Engineer: The target is the mRNA interferase RelE/StbE from a Methanofollis species. The site mixes positively charged lysines and arginines with leucines, an isoleucine and tyrosines. How does an 88-residue minibinder cover the greasy parts while accommodating the charges?

The target sequence is MIWRIVITPGAERDFTRFQLHEKQRIKNRLYQLAEEPHPRRHLKKLKGHQDSPLYSLRVGRFRILLALEDDTLVIIVIEIGDRRNIYKSY

The starting binder is MTKRERVIIELNKLKEMVNNVGIKELLKQVKIFQDAMEAYSKISDISRKELLKIFVMAHMSDFLLEDGELENARKLTKKLIKRVRGVL

Backbone model:
């Protein structure tokens, strides 16, 4: 079963700050995750609003915030953080 | 005590401590705030978009604290406090 990756505008902005090899590493890990029938096994569950818990995936120094939509099999990439880019937009 | 009142209490604790405590105490209180906010979110009329922003900010503050970035976490936590106060 293959999940579809959706990248939000916020996460797209995060990508503009990363080097090409960093972007590729993150994208490769996301594609591997999308090929899992049970991607939650590889994710840390985080607090969120009632119906949409958040998840994090660690890729090297990066922490990727995700939401999962089971009905449509979508992995939504909300934010990609490291210590240098967390403060923008806040 | 209502869930809204609990969020206010935990937010006020964050405001009192954000400049005065180290990483461990601040991280603990941010997590306590998250629990209170999650419980309140289930009954609140705060928009889904605004709730998402609040929880993203809280988790980014946690990540900064876990990475030893105390001053940057303090800045983000102050912005979180202001944003939550705006929707209570």
């Amino acid at each position: 079963m293959i999940w579809r990756i959706v990248i939000t505008p916020g996460a797209e902005r995060d990508f503009t700050r990363f080097q090409l090899h960093e972007k590729q590493r993150i994208k490769n890990r996301l594609y591997q995750l999308a090929e899992e029938p049970h991607p939650r096994r590889h994710l840390k569950k985080l607090k969120g609003h009632q119906d949409s818990p958040l998840y994090s995936l660690r890729v090297g120094r990066f922490r990727i915030l995700l939401a999962l939509e089971d009905d449509t099999l979508v992995i939504i990439v909300i934010e990609i953080g490291d210590r240098r880019n967390i403060y923008k937009s806040y | 005590m209502t869930k809204r009142e609990r969020v206010i209490i935990e937010l006020n604790k964050l405001k009192e401590m954000v400049n005065n405590v180290g990483i461990k105490e601040l991280l603990k209180q941010v997590k306590i705030f998250q629990d209170a906010m999650e419980a309140y979110s289930k009954i609140s009329d705060i928009s889904r978009k605004e709730l998402l922003k609040i929880f993203v900010m809280a988790h980014m503050s946690d990540f900064l604290l876990e990475d030893g970035e105390l001053e940057n976490a303090r800045k983000l936590t102050k912005k979180l406090i202001k944003r939550v106060r705006g929707v209570l």

Analyst: It lays its third helix across the site, flanked by the second and fourth. All structures and binding effects here are computed rather than measured, and may be mistaken.

Engineer: What about L to I at position 52? The binder's leucine rests against target L54.

Analyst: That variant is far inferior to the start by the score, and has no reliable pose. Isoleucine branches closer to the backbone, which may disturb the fit in this setting.

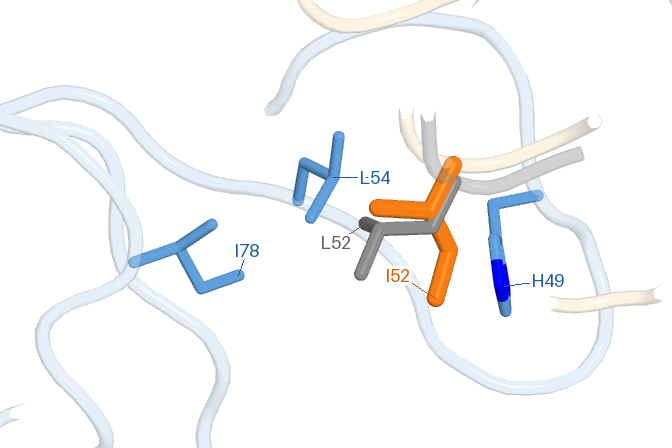
L to I at position 52 beside target H49, L54 and I78, with the old side chain gray, the new one orange and target residues blue. Here and below, any dashes link polar atoms that lie close in one sampled model; the text goes by what most predictions agree on, which may be fewer bonds.

Engineer: And F to T at position 55, where the ring lies against target K47 and G48?

Analyst: By the score it is greatly inferior, with no dependable docking. Threonine is probably too small to cover that loop, and the start remains the best design so far.

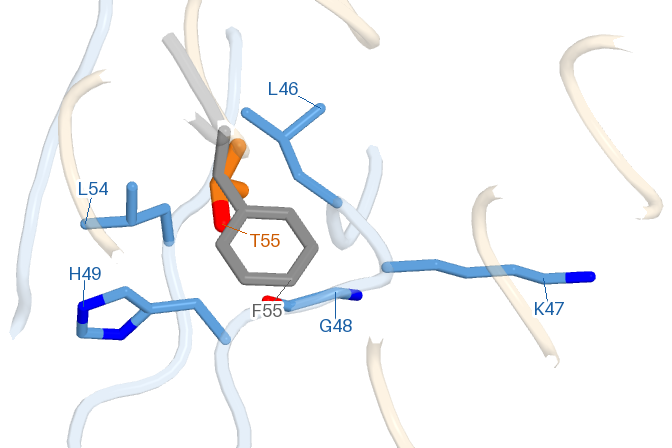
F to T at position 55, with target K47, G48 and H49.

Engineer: Take M to D at position 60 with F to D at 63. The methionine touches target L65, E79 and I86, and the phenylalanine target R63 and L65.

Analyst: The pair is far superior by the score, and both changes carry forward. Binder D60 forms a salt bridge with target R63, touches I86 and hydrogen-bonds to Y90, while binder D63 pairs with target R83. Carboxylates likely suit these arginines better than hydrophobic groups do, though neither change can be credited alone.

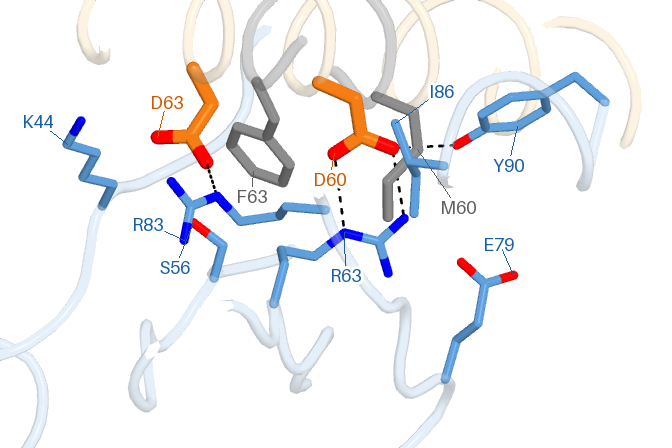
M to D at position 60 and F to D at 63, with target R63, R83, I86 and Y90.

Engineer: Building on that, what of K to D at position 31, D to N at 63 and L to F at 64? The old residues respectively graze target K47, pair with R83 and touch I86.

Analyst: This variant is far inferior by the score and cannot be placed with confidence. Asparagine removes the charge facing target R83, a plausible cause, but the changes are not separated here.

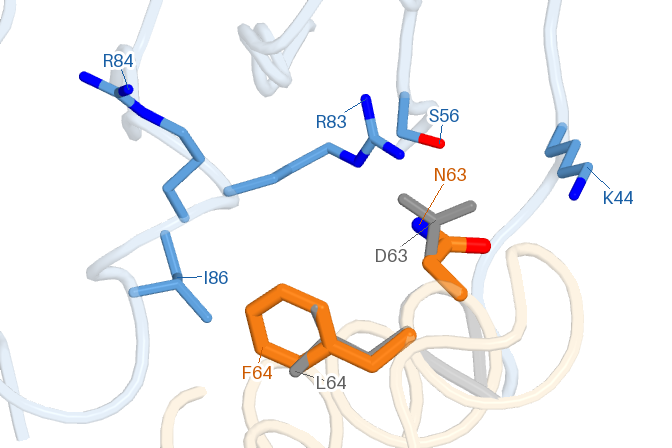
D to N at position 63 and L to F at 64, laid onto the earlier pose near target R83 and I86.

Engineer: How about V to D at position 56, E to S at 66 and K to N at 75? The valine contacts target L65, the glutamate pairs with K44, and the lysine lies against Y87.

Analyst: The score marks it as much inferior, and its pose is uncertain. Aspartate would sit near the target's hydrophobic L65 and acidic E79, and serine cannot form a salt bridge. Either could hurt.

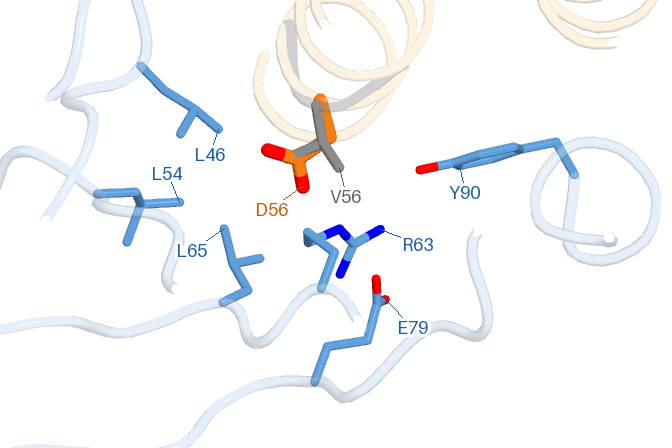
V to D at position 56, laid onto the earlier pose near target L46, L65 and E79.

Engineer: Consider Q to V at position 34 and L to M at 76. The glutamine just brushes target K47, and the leucine meets target Y87 and Y90.

Analyst: It is inferior by a wide margin on the score, without a trustworthy pose. Flexible methionine may fit the tyrosines less well, although the valine could also be responsible.

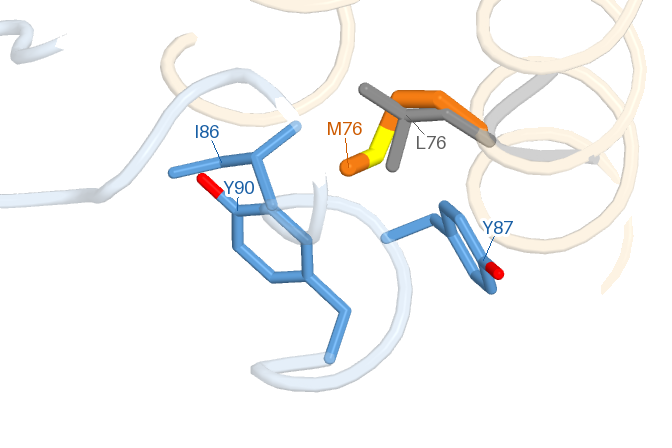
L to M at position 76, laid onto the earlier pose near target Y87 and Y90.

Engineer: What does V to T at position 56 do alone, given valine's contact with target L65?

Analyst: It comes out inferior by the score. Threonine only skims target L46, R63, L65, E79 and Y90, while binder K75 gains a hydrogen bond to target Y87. Trading a methyl for a hydroxyl seems to cost packing in this background.

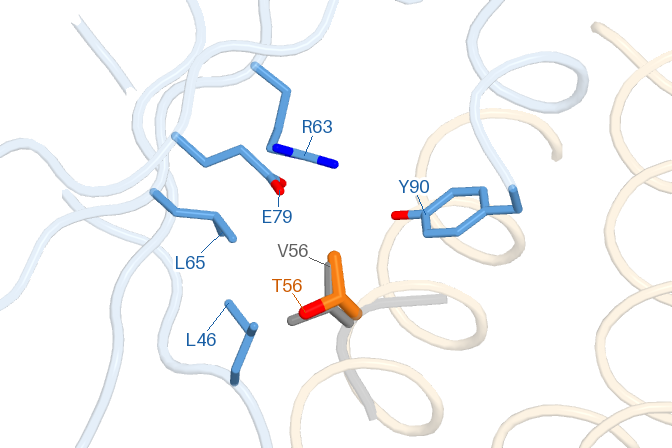
V to T at position 56, with target L46, R63, L65, E79 and Y90.

Engineer: Suppose we combine D to N at position 63, K to M at 75 and L to K at 76. The aspartate pairs with target R83, the lysine touches Y87, and the leucine both Y87 and Y90.

Analyst: That is far inferior by the score, and no convincing pose emerges. It removes an acid facing arginine and puts a charge where leucine met aromatic rings. Both are plausible liabilities.

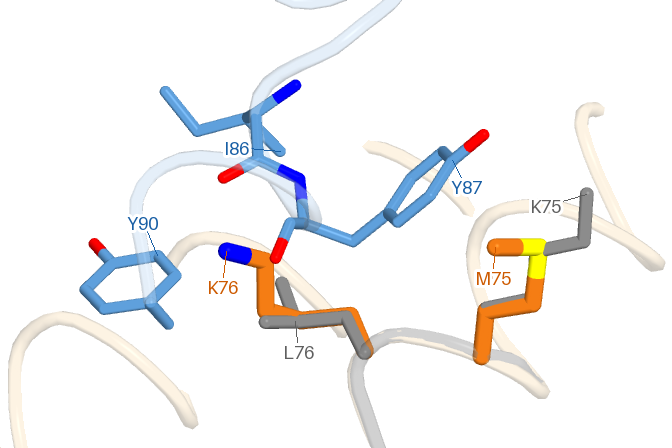
L to K at position 76 and K to M at 75, laid onto the earlier pose near target Y87 and Y90.

Engineer: And D to E at position 60? That aspartate engages target R63, I86 and Y90.

Analyst: The score ranks glutamate far inferior, with the docking unresolved. The charge is the same, so length probably matters: an extra methylene may push the carboxylate past its partners.

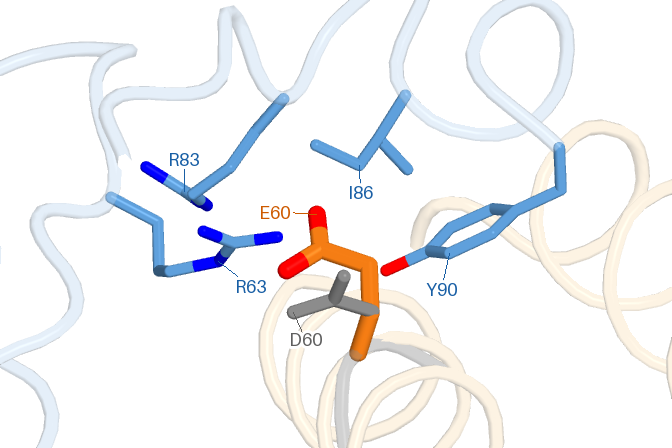
D to E at position 60, laid onto the earlier pose near target R63, I86 and Y90.

Engineer: What about D to H at position 35, K to R at 53 and E to D at 66? The acids pair with target K47 and K44 respectively, and the lysine touches Y90.

Analyst: Together they are greatly inferior by the score. Histidine touches target K47 but loses the salt bridge. Arginine keeps Y90 and adds a bridge to target E79, and aspartate still pairs with K44. The lost K47 pairing may matter, but the contacts do not settle it.

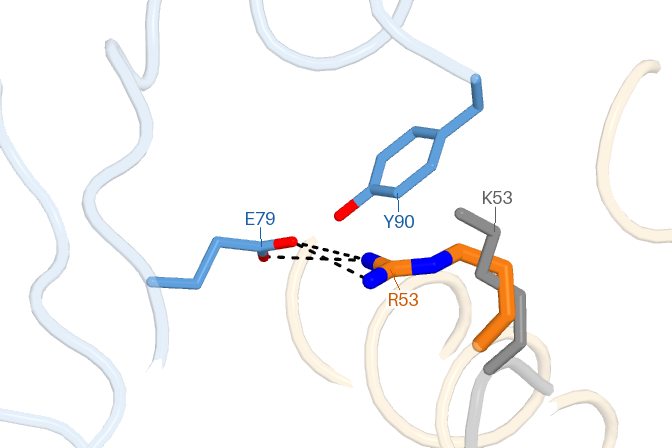
K to R at position 53, with target E79 and Y90.

Engineer: Then E to N at position 38? The glutamate touches target G48 and hydrogen-bonds to its backbone.

Analyst: Asparagine is inferior by the score. It keeps both interactions, so contacts do not explain the drop. Losing negative charge near target K47 might contribute.

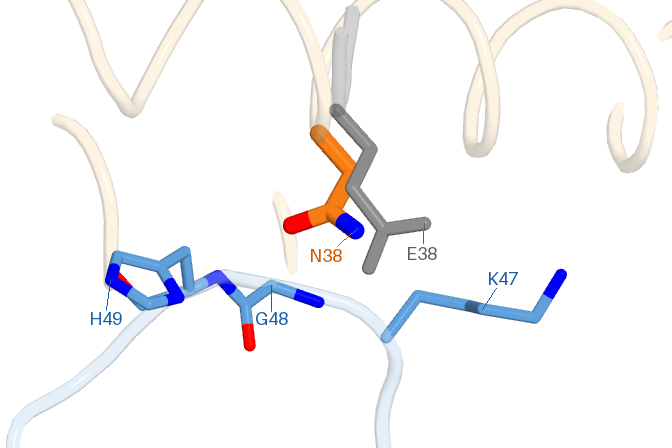
E to N at position 38, with target K47, G48 and H49.

Engineer: Take L to F at position 52, V to Y at 56 and D to W at 67. The old residues respectively touch target L54, touch L65, and pair with R58 and R83.

Analyst: By the score, this variant is far inferior. Phenylalanine reaches target H49 as well as L54, and tyrosine packs broadly and hydrogen-bonds to target E79. Tryptophan lies against the arginines without pairing, and binder D63 switches from target R83 to R63. Added bulk apparently fails to repay the lost salt bridges.

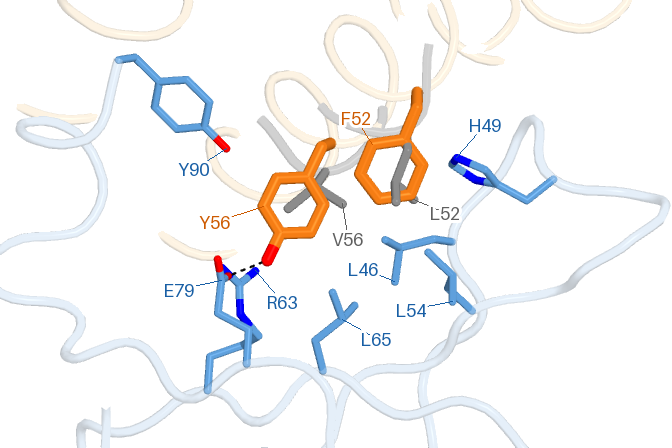
V to Y at position 56 and L to F at 52, with target H49, L54, L65 and E79.

Engineer: What about L to F at position 64 by itself? The leucine contacts target I86.

Analyst: It is superior by the score and becomes the best design so far. The ring covers target R83 as well as I86, which likely outweighs lost contacts elsewhere, including binder L52 with target L54. This points to the changes at 31 or 63 as the trouble in the earlier variant containing F64.

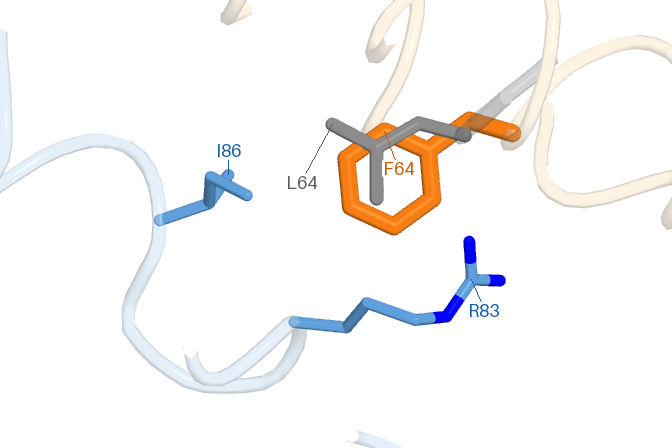
L to F at position 64, with target R83 and I86.

Engineer: On that design, how do L to I at position 52, V to T at 56 and N to D at 72 fare? The leucine now only grazes target H49, L54 and L65, the valine contacts L65, and the asparagine brushes Y87.

Analyst: The score rates the combination superior, and all three are kept. Isoleucine packs against target H49 and L54, while threonine and aspartate make only glancing contact. Binder I52 and T56 were each unfavorable alone in earlier backgrounds, so context seems to matter. Restored packing at 52 may help, but no change is isolated.

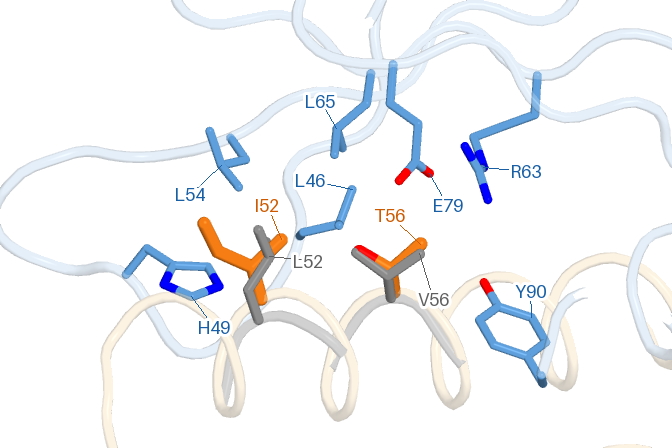
V to T at position 56 and L to I at 52, with target H49, L54 and L65.

Engineer: And F to L at position 55, where the ring still covers target K47 and G48?

Analyst: Leucine is much inferior by the score. It touches target G48 and H49 but leaves K47, and binder E38 loses its hydrogen bond to the G48 backbone. Together with the threonine result, this suggests the loop favors a broad, flat ring.

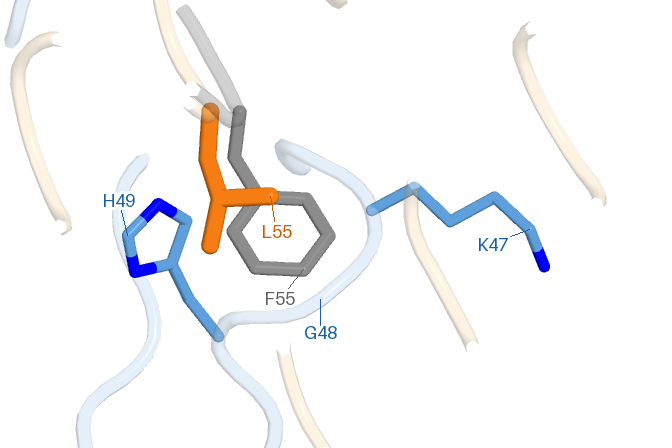
F to L at position 55, with target K47, G48 and H49.

Engineer: What of L to F at position 51, where the leucine only skims target H49?

Analyst: That one is inferior by the score. Phenylalanine also just grazes H49, so the contacts offer no clear reason.

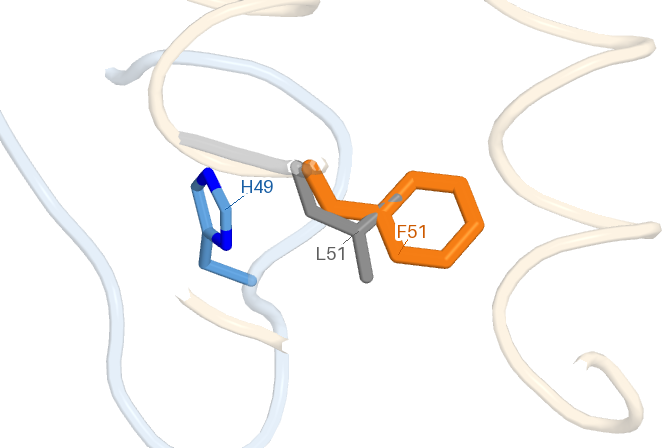
L to F at position 51, with target H49.

Engineer: Which design is best overall?

Analyst: The one carrying I52, T56, D60, D63, F64 and D72. It is far superior to the start by the score, with a confidently predicted interface.

Its sequence is MTKRERVIIELNKLKEMVNNVGIKELLKQVKIFQDAMEAYSKISDISRKELIKIFTMAHDSDDFLEDGELEDARKLTKKLIKRVRGVL

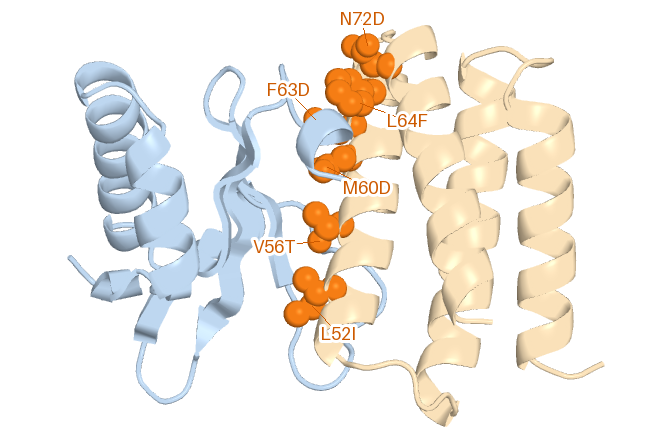
The final complex, with the target pale blue, the binder pale orange and the changed side chains as orange spheres.

Engineer: What does this target want from a binder?

Analyst: The predictions favor acids facing its positive charges. Binder D60 needs to be short, meeting target R63 and Y90. Binder D63, E66 and D67 share target K44, R58 and R83, while D35 and E38 address the target's K47 and G48.

They also favor selective packing: binder F55 on that same loop, F64 over target R83 and I86, and L76 against Y90. Binder H59 hydrogen-bonds to target S56, though it was never varied. Binder positions 52 and 56 appear to suit modest side chains whose value depends on the rest of the design.

The models argue against lengthening binder D60 or shrinking F55 and, less conclusively, against neutralizing the interface acids or replacing them with bulky aromatics.